# Mutating a nanobody against an unannotated Actinomycetota protein

The surface covered by the nanobody consisted of several β-strands and their adjoining loops, where valines, leucines and a tryptophan lay among charged residues. It belonged to an unannotated protein from Actinomycetota, or possibly to one domain of it. All structures and binding effects described here were computed, and none was measured.

Target: MAMKIRQRGWSVVRVEGLSMIPTLAPDERALVHWGAEVGLGDVVVARRMDRPELLLVKRLVRSEGDGWWLEGDNPGASDDSRAFGAVETDAVIGKVVARWAGWKFVRL

Starting nanobody: EVQLLESGGGLVQPGGSLRLSCAASGRTSSIIYMGWFRQAPGKGREFVATILWFDGNTYYGDSVKGRFTISRDNSKNTAYLQMNSLRAEDTAVYYCAASSLTEGWIPSPSSYNYWGQGTQVTVSS

Co-folded model of the target and the binder:
């Protein structure tokens, strides 16, 4: 059976929202690896399959059942798995691998 | 920064078709998703369609599902909106929009940080 093929690629994107402070701050630039394999502790771009119009950036904290438990690093500003439970593995579409703190490149 | 240039608008009879194009230039590698909104006189901007750049997933407003198709050509940094079975209520200015933002609700205009100048589509008998 053929696996679902995703286009791989890289983007330098602009951080939005407060849920990943202090790891990512609004208006910072970040490097995203689309289609990358992900593991525990990674910062990921995801969409819930029951709300595919909402893109999220959260930390992959643990596996739970057949899915991933996602949390923002700033719990007071994060709507995440603590409210909506684990997401399916297909919900993850990319990995945030770095950010720019000013001119300084910082791996995540 | 990203600049967006729309084309393809015009006057068409009900039941007709039009194809809109939106060419992106500048820092186009930053685009996460790209699509269209429309605005009729006296109304807010209505979500029409968006495509995720890297995986090709598409999203449509309820009023256009089944009639409009969004697609992309990554080699030209261009999105296309094929509009079929046009109706009078499709008359609006159509704005191309793109996002380089990490989080957002795709149907919301606030999730898009780049906008074109708009192109008029008029459906009239």
């Amino acid at each position: 059976m053929a696996m679902k093929i995703r286009q791989r690629g890289w983007s330098v994107v602009r951080v939005e929202g407060l849920s990943m402070i202090p790891t990512l701050a609004p208006d910072e630039r970040a490097l995203v690896h689309w289609g990358a394999e992900v593991g525990l502790g990674d910062v990921v771009v995801a969409r819930r399959m029951d709300r595919p119009e909402l893109l999220l950036v959260k930390r992959l904290v643990r596996s739970e059942g057949d899915g991933w438990w996602l949390e923002g690093d700033n719990p007071g500003a994060s709507d995440d798995s603590r409210a909506f439970g684990a997401v399916e593995t297909d919900a993850v579409i990319g990995k945030v691998v770095a950010r720019w703190a000013g001119w300084k490149f910082v791996r995540l | 920064e990203v600049q967006l240039l729309e084309s393809g608008g015009g006057l068409v009879q009900p039941g007709g078709s039009l194809r809109l194009s939106c060419a992106a230039s500048g820092r186009t590698s930053s685009i996460i998703y790209m699509g269209w909104f429309r605005q009729a006189p006296g109304k807010g901007r209505e979500f029409v369609a968006t495509i995720l750049w890297f995986d090709g997933n598409t999203y449509y407003g309820d009023s256009v599902k089944g009639r409009f198709t969004i697609s992309r050509d990554n080699s030209k940094n261009t999105a296309y909106l094929q509009m079929n079975s046009l109706r009078a209520e499709d008359t609006a200015v159509y704005y191309c929009a793109a996002s380089s933002l990490t989080e957002g609700w795709i149907p919301s205009p606030s999730s898009y940080n780049y906008w074109g100048q708009g192109t008029q589509v008029t459906v009239s008998s």

Residues were numbered sequentially along each chain, without an antibody numbering scheme. Each mutant was made from, and compared with, the best design up to that point, called the working design.

## 1. T102Y

Thr102 in CDR3 lay against target Val13, Val15 and Val57 and hydrogen-bonded to the backbone of Arg14 and Glu16. With tyrosine there, predicted binding was essentially unchanged, and the starting design was retained. The ring kept the valine contacts and reached target Glu16 and Leu24, but the Glu16 hydrogen bond and binder Glu103's salt bridge to Lys58 disappeared. Gains and losses may have cancelled.

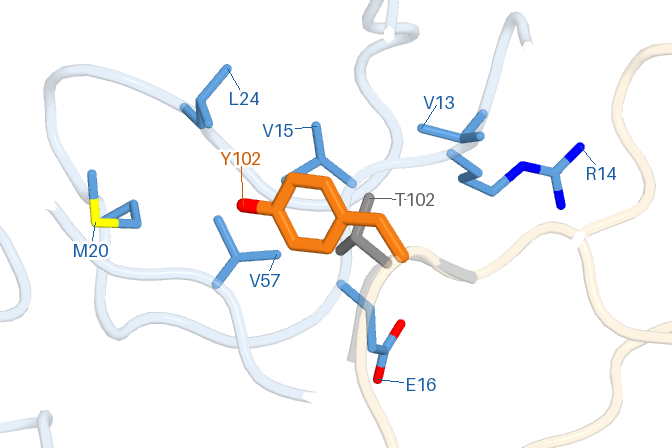
T102Y near target Val13, Val15, Glu16, Leu24 and Val57, with the old side chain gray, the new one orange and target residues blue. Dashes in these pictures mark polar contacts in a single prediction; the text follows the consensus of the predictions, so the two can differ.

## 2. S29W and E103F

The backbone of Ser29 in CDR1 bonded to target Ser11. Glu103 in CDR3 touched target Leu56 and Val57, bonded to the Val57 backbone and paired with Lys58. The mutant ranked far worse and could not be placed reliably. Phenylalanine cannot make those polar side-chain interactions, although either mutation could have been responsible.

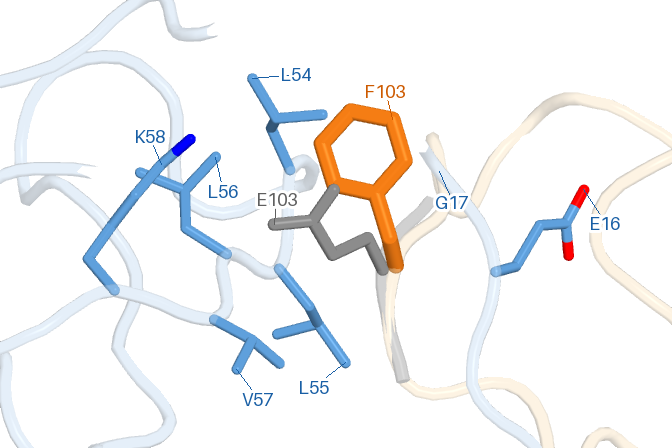
E103F with target Leu56, Val57 and Lys58.

## 3. L101D and I106H

Within CDR3, Leu101 rested on target Arg14, while Ile106 contacted Glu53 through both packing and backbone pairing. Predicted affinity was much lower, and no dependable complex emerged. Both mutations made a nonpolar residue polar, possibly weakening the loop's packing.

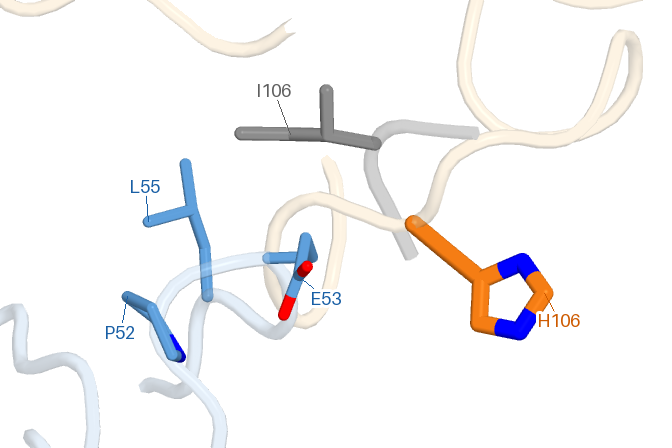
I106H, overlaid on the earlier design's pose, with target Pro52, Glu53 and Leu55.

## 4. T102A and P107Y

Thr102 sat among the three target valines, and Pro107, further along CDR3, leaned on target Glu53. This pair was far inferior by the score. Alanine reached only Val13, tyrosine still touched Glu53, and the salt bridge to target Lys58 was lost. Reduced packing was a plausible cause, as was removal of a loop-stiffening proline.

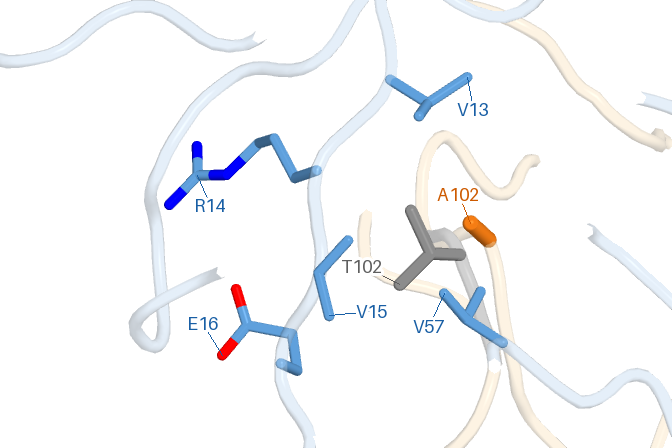
T102A with target Val13, Val15 and Val57.

## 5. S29R and G104A

Both original residues bonded through their backbones, Ser29 to target Ser11 and Gly104 in CDR3 to target Leu55. Predicted binding became much weaker. The mutant's position on the target was uncertain, leaving no contacts to explain the loss.

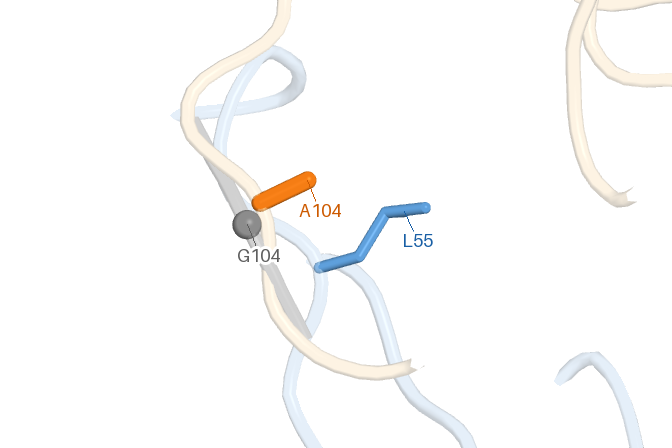
G104A beside target Leu55.

## 6. T102I and E103D

Thr102 brought a hydroxyl to the target's valine cluster, and Glu103 extended to target Lys58. Predicted affinity was higher, and this mutant became the working design.

Ile102 kept the valines and the backbone pairing with target Arg14, and added Trp34 and Val45. The shorter Asp103 gave up the salt bridge and bonded to the backbone of target Glu16 and Gly17. Elsewhere, binder Glu1 paired with Arg14 and Ser30 bonded to target Val12, while Arg72 lost its bond to target Gln7. Fuller hydrophobic packing probably helped, but the two contributions were not separated.

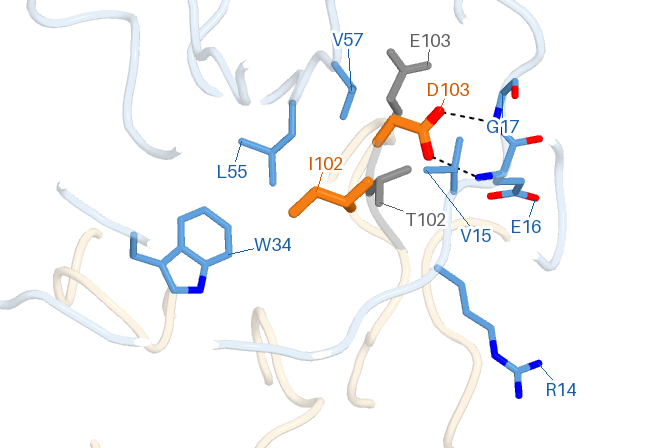
T102I and E103D among target Val15, Glu16, Gly17, Trp34 and Val57.

## 7. F54G

Phe54 in CDR2 packed against target Trp34 and Ile93. The glycine mutant ranked far worse than the working design. It merely grazed target Arg6, Gln7 and Trp34, suggesting that the ring had supplied important nonpolar contact. Added loop flexibility may also have hurt.

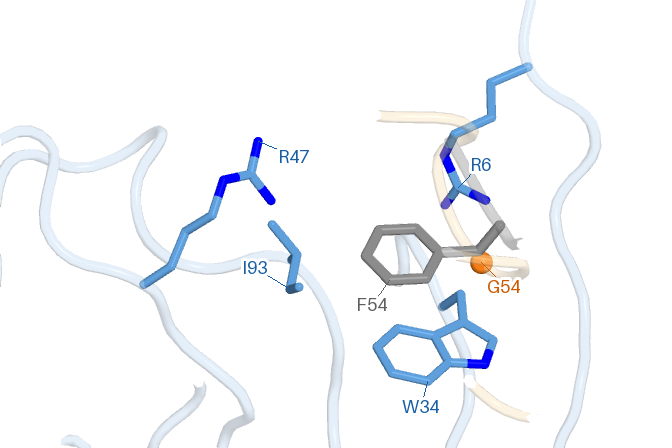
F54G with target Arg6, Trp34 and Ile93.

## 8. S29R

Ser29, with its backbone bond to target Ser11, was now mutated alone. Predicted affinity stayed about level, and the mutation was not kept. Arginine only brushed target Trp10, Ser11 and Val12, as would suit a peripheral position. This cast suspicion on G104A in mutant 5, although the background had since changed.

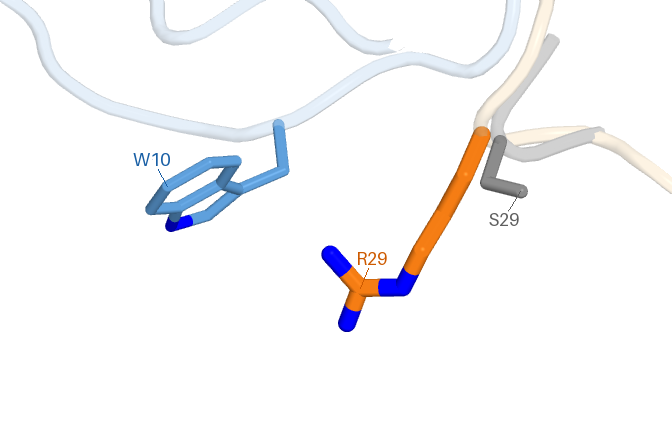
S29R beside target Trp10.

## 9. Y59L and L101D

Tyr59 in CDR2 covered target Pro52 and Glu53 and bonded to the Pro52 backbone, whereas Leu101 now only skimmed Arg14 and Glu16. By the score, the mutant was greatly inferior, and its pose was unreliable. Losing the ring or placing an acid near target Glu16 could each have been costly. L101D had accompanied a large loss in mutant 3 too, but was never tested alone.

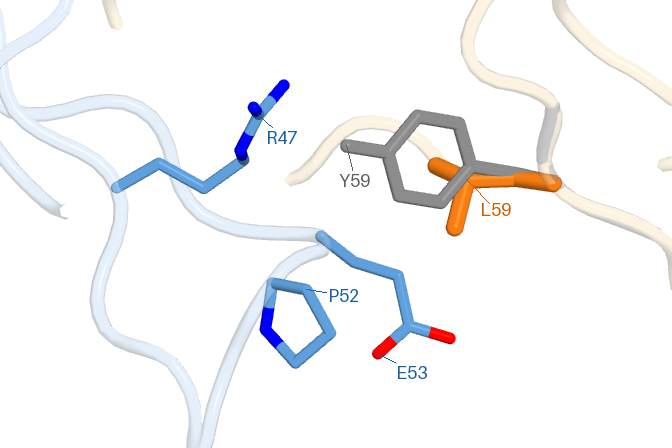
Y59L, overlaid on the earlier design's pose, with target Arg47, Pro52 and Glu53.

## 10. I102V and I106Y

Ile102 contacted the target's valines and Trp34, and Ile106 lay along target Glu53. Much weaker binding was predicted. Val102 no longer reached Trp34 or Val45, while Tyr106 kept Glu53 and added target Leu55. Binder Asp103 shifted its bonding toward Leu55 and Val57, and Tyr59 lost its hydrogen bond. Either thinner packing at 102 or extra bulk at 106 might have been to blame.

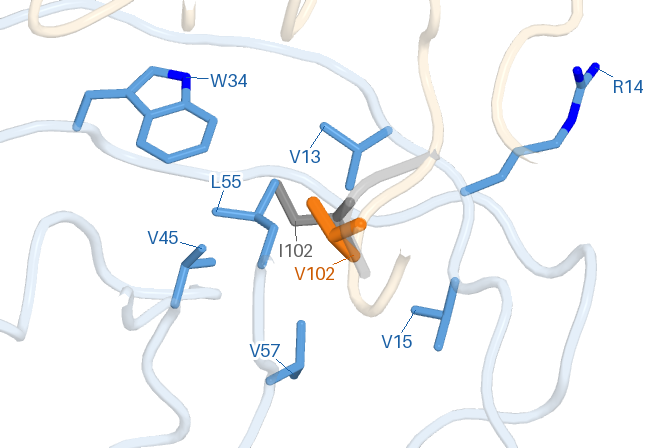
I102V with target Val13, Val15, Trp34, Val45 and Val57.

## 11. Y59N

Tyr59, which packed on target Pro52 and Glu53 and bonded to the former's backbone, was exchanged for asparagine. The mutant ranked worse. Asn59 made only glancing contact with either residue, and several contacts elsewhere rearranged. A small amide was probably too short to replace the ring's broad face.

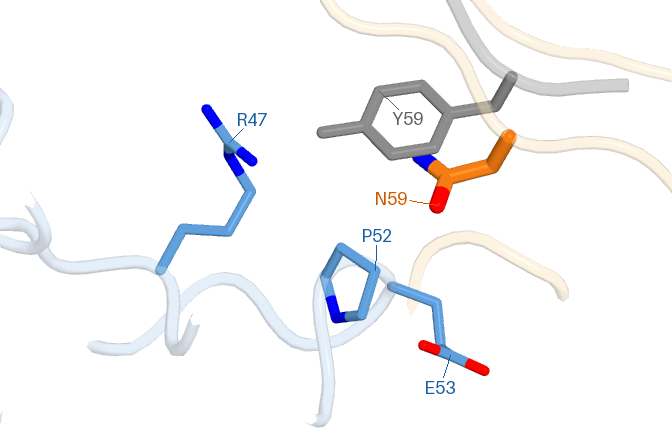
Y59N with target Arg47, Pro52 and Glu53.

## 12. D55Y and D103F

Asp55 in CDR2 formed a salt bridge with target Arg47, and Asp103 bonded to the backbone of target Glu16 and Gly17. With both made aromatic, predicted affinity was far lower and no trustworthy pose was found. The loss of either carboxylate's interactions could have accounted for this. As in mutant 2, Phe103 was only one of two suspects.

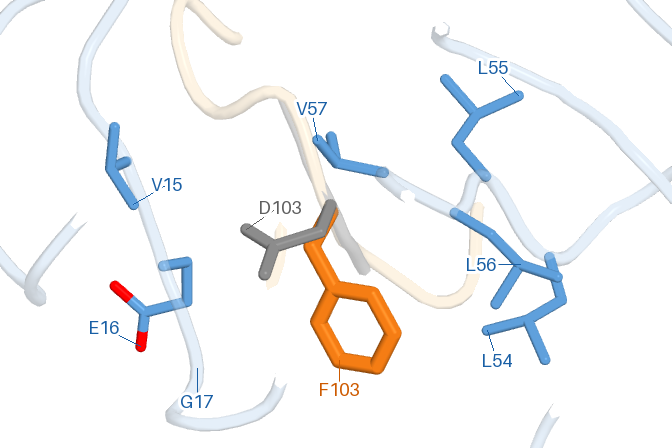
D103F with target Val15, Glu16, Gly17 and Val57.

## 13. G104I

Gly104 paired with the backbone of target Leu55 but had no side chain to offer. Isoleucine made predicted binding stronger and was carried forward.

Ile104 preserved the pairing and packed on target Glu16 and Leu55, probably filling unused space. Binder Ile102 gained a backbone bond to Glu16 but lost Trp34, and the bonds recently acquired by Glu1 and Ser30 disappeared. Glycine was evidently not required here, so the loss in mutant 5 could not be attributed simply to a lack of room.

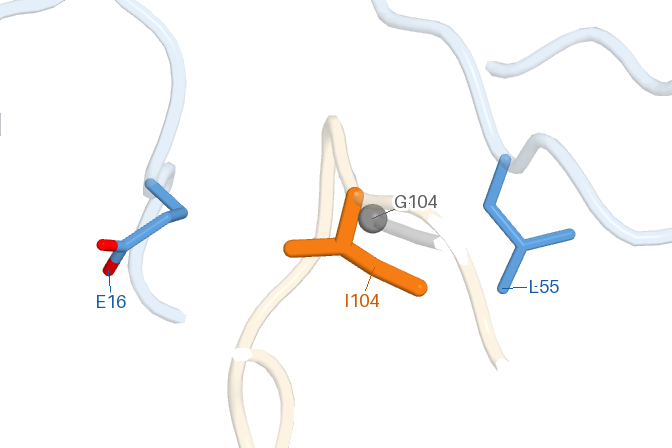
G104I with target Glu16 and Leu55.

## 14. N57F and S100N

Asn57 in CDR2 scarcely reached target Lys4 and Arg47, and Ser100 in CDR3 paired with the backbone of target Arg14. The mutant was superior by the score and became the new working design.

Phe57 packed against target Arg47 and Pro52, while Asn100 kept the same backbone pairing. Binder Phe54 gained packing on target Gln7, although Tyr59 lost its hydrogen bond and Ile106 its contact with target Leu55. An aromatic ring suits arginine and proline surfaces, making N57F the likelier contributor, but neither mutation was isolated.

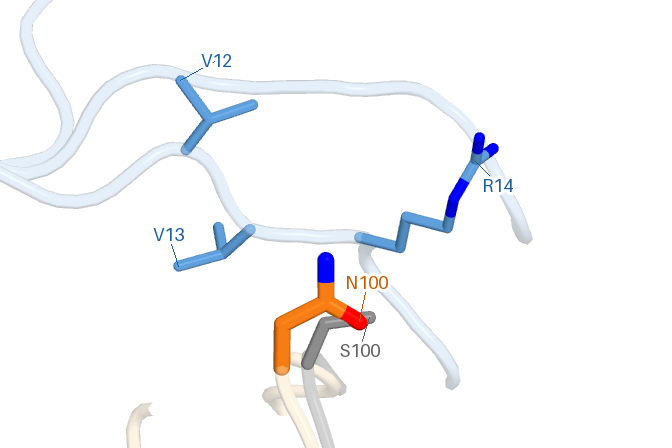
S100N with target Val12, Val13 and Arg14.

## 15. I102T and I106V

Ile102 packed on target Val13, Val15 and Val57, and Ile106 still adjoined target Glu53. Shortening both gave a mutant that ranked much worse. Thr102 added a hydrogen bond to the Arg14 backbone but, of the valines, touched only Val13. Because Val106 retained its contacts, lost packing at 102 seemed the more probable cause.

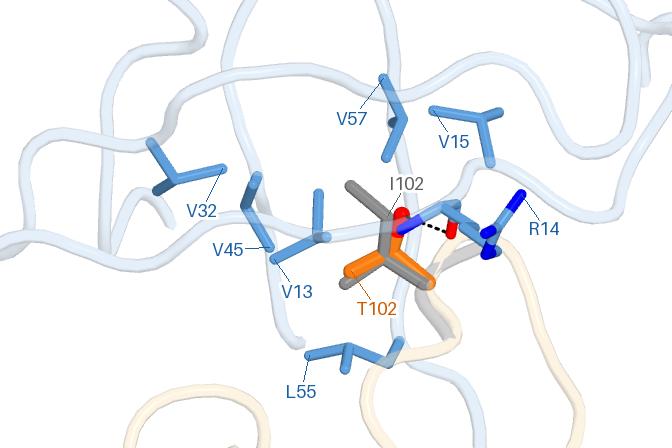
I102T with target Val13, Arg14, Val15 and Val57.

## 16. I102E

Ile102, seated among the same target valines and paired with the backbone of Arg14 and Glu16, was replaced by glutamate. Predicted binding was far weaker, and the complex could not be modelled with confidence. Burying a charge among nonpolar side chains was the likely penalty.

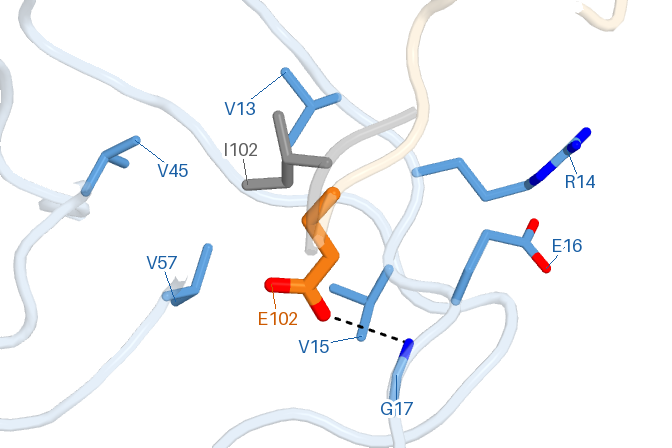
I102E with target Val13, Val15, Val45 and Val57.

## 17. F54L and I102F

Phe54 lay on target Gln7 and Trp34 and made a backbone bond to Gln7, while Ile102 occupied the valine cluster. The mutant had much lower predicted affinity. Leu54 kept only Trp34. Phe102 reached Trp34 and Val45 but left Val15, and binder Ile32 lost contact with Trp34. Since tyrosine had been tolerated at 102 in the starting design, the cost may have come from F54L, or from a ring fitting less well than isoleucine.

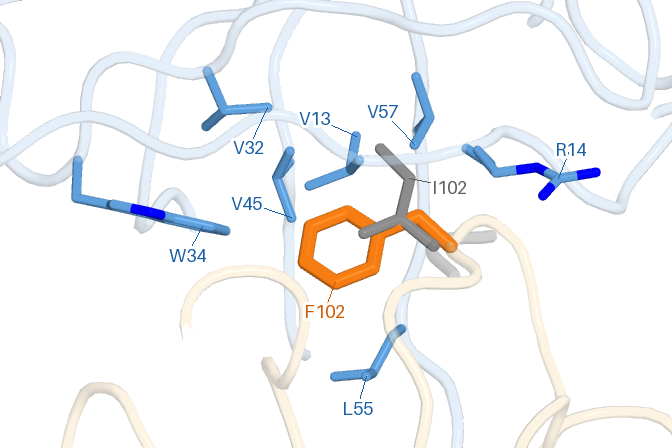
I102F with target Val13, Trp34, Val45 and Val57.

## The final design and what the target favored

The best design was mutant 14, which carried N57F, S100N, T102I, E103D and G104I. It ranked far better than the starting nanobody, and its interface was predicted with confidence.

Final nanobody: EVQLLESGGGLVQPGGSLRLSCAASGRTSSIIYMGWFRQAPGKGREFVATILWFDGFTYYGDSVKGRFTISRDNSKNTAYLQMNSLRAEDTAVYYCAASNLIDIWIPSPSSYNYWGQGTQVTVSS

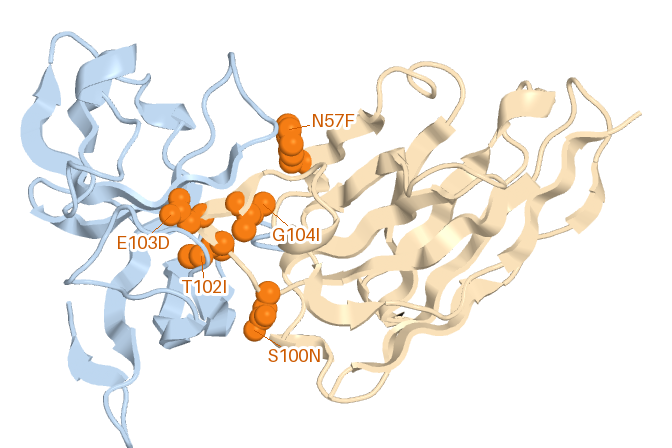
The final complex, with the target pale blue, the binder pale orange and side chains differing from the start as orange spheres.

The predictions favored a CDR3 that paired its backbone with target Arg14, Glu16, Glu53 and Leu55 while covering nearby nonpolar surface. Isoleucine suited position 102, against target Val13, Val15 and Val57, and position 104, against Glu16 and Leu55. Position 103 held a short acid able to bond to the target backbone, finally at Val57. Leu101 rested on target Arg14, and Trp105, Ile106 and Pro107 gathered around Glu53.

In CDR2, the predictions favored aromatic rings: Phe54 on target Gln7 and Trp34, Tyr59 on Pro52 and Glu53, and probably Phe57 on Arg47 and Pro52. Asp55 supplied a salt bridge to Arg47. In CDR1, Ile32 packed on target Val13 and Trp34, while position 29 appeared to matter little.

The clearest changes to avoid were glutamate at 102 and removal of the rings at 54 and 59. Smaller residues at 102, aspartate at 101, aromatics at 55 or 103, and replacements at 106 or 107 were also disfavored, though only in double mutants, so their individual costs remained uncertain.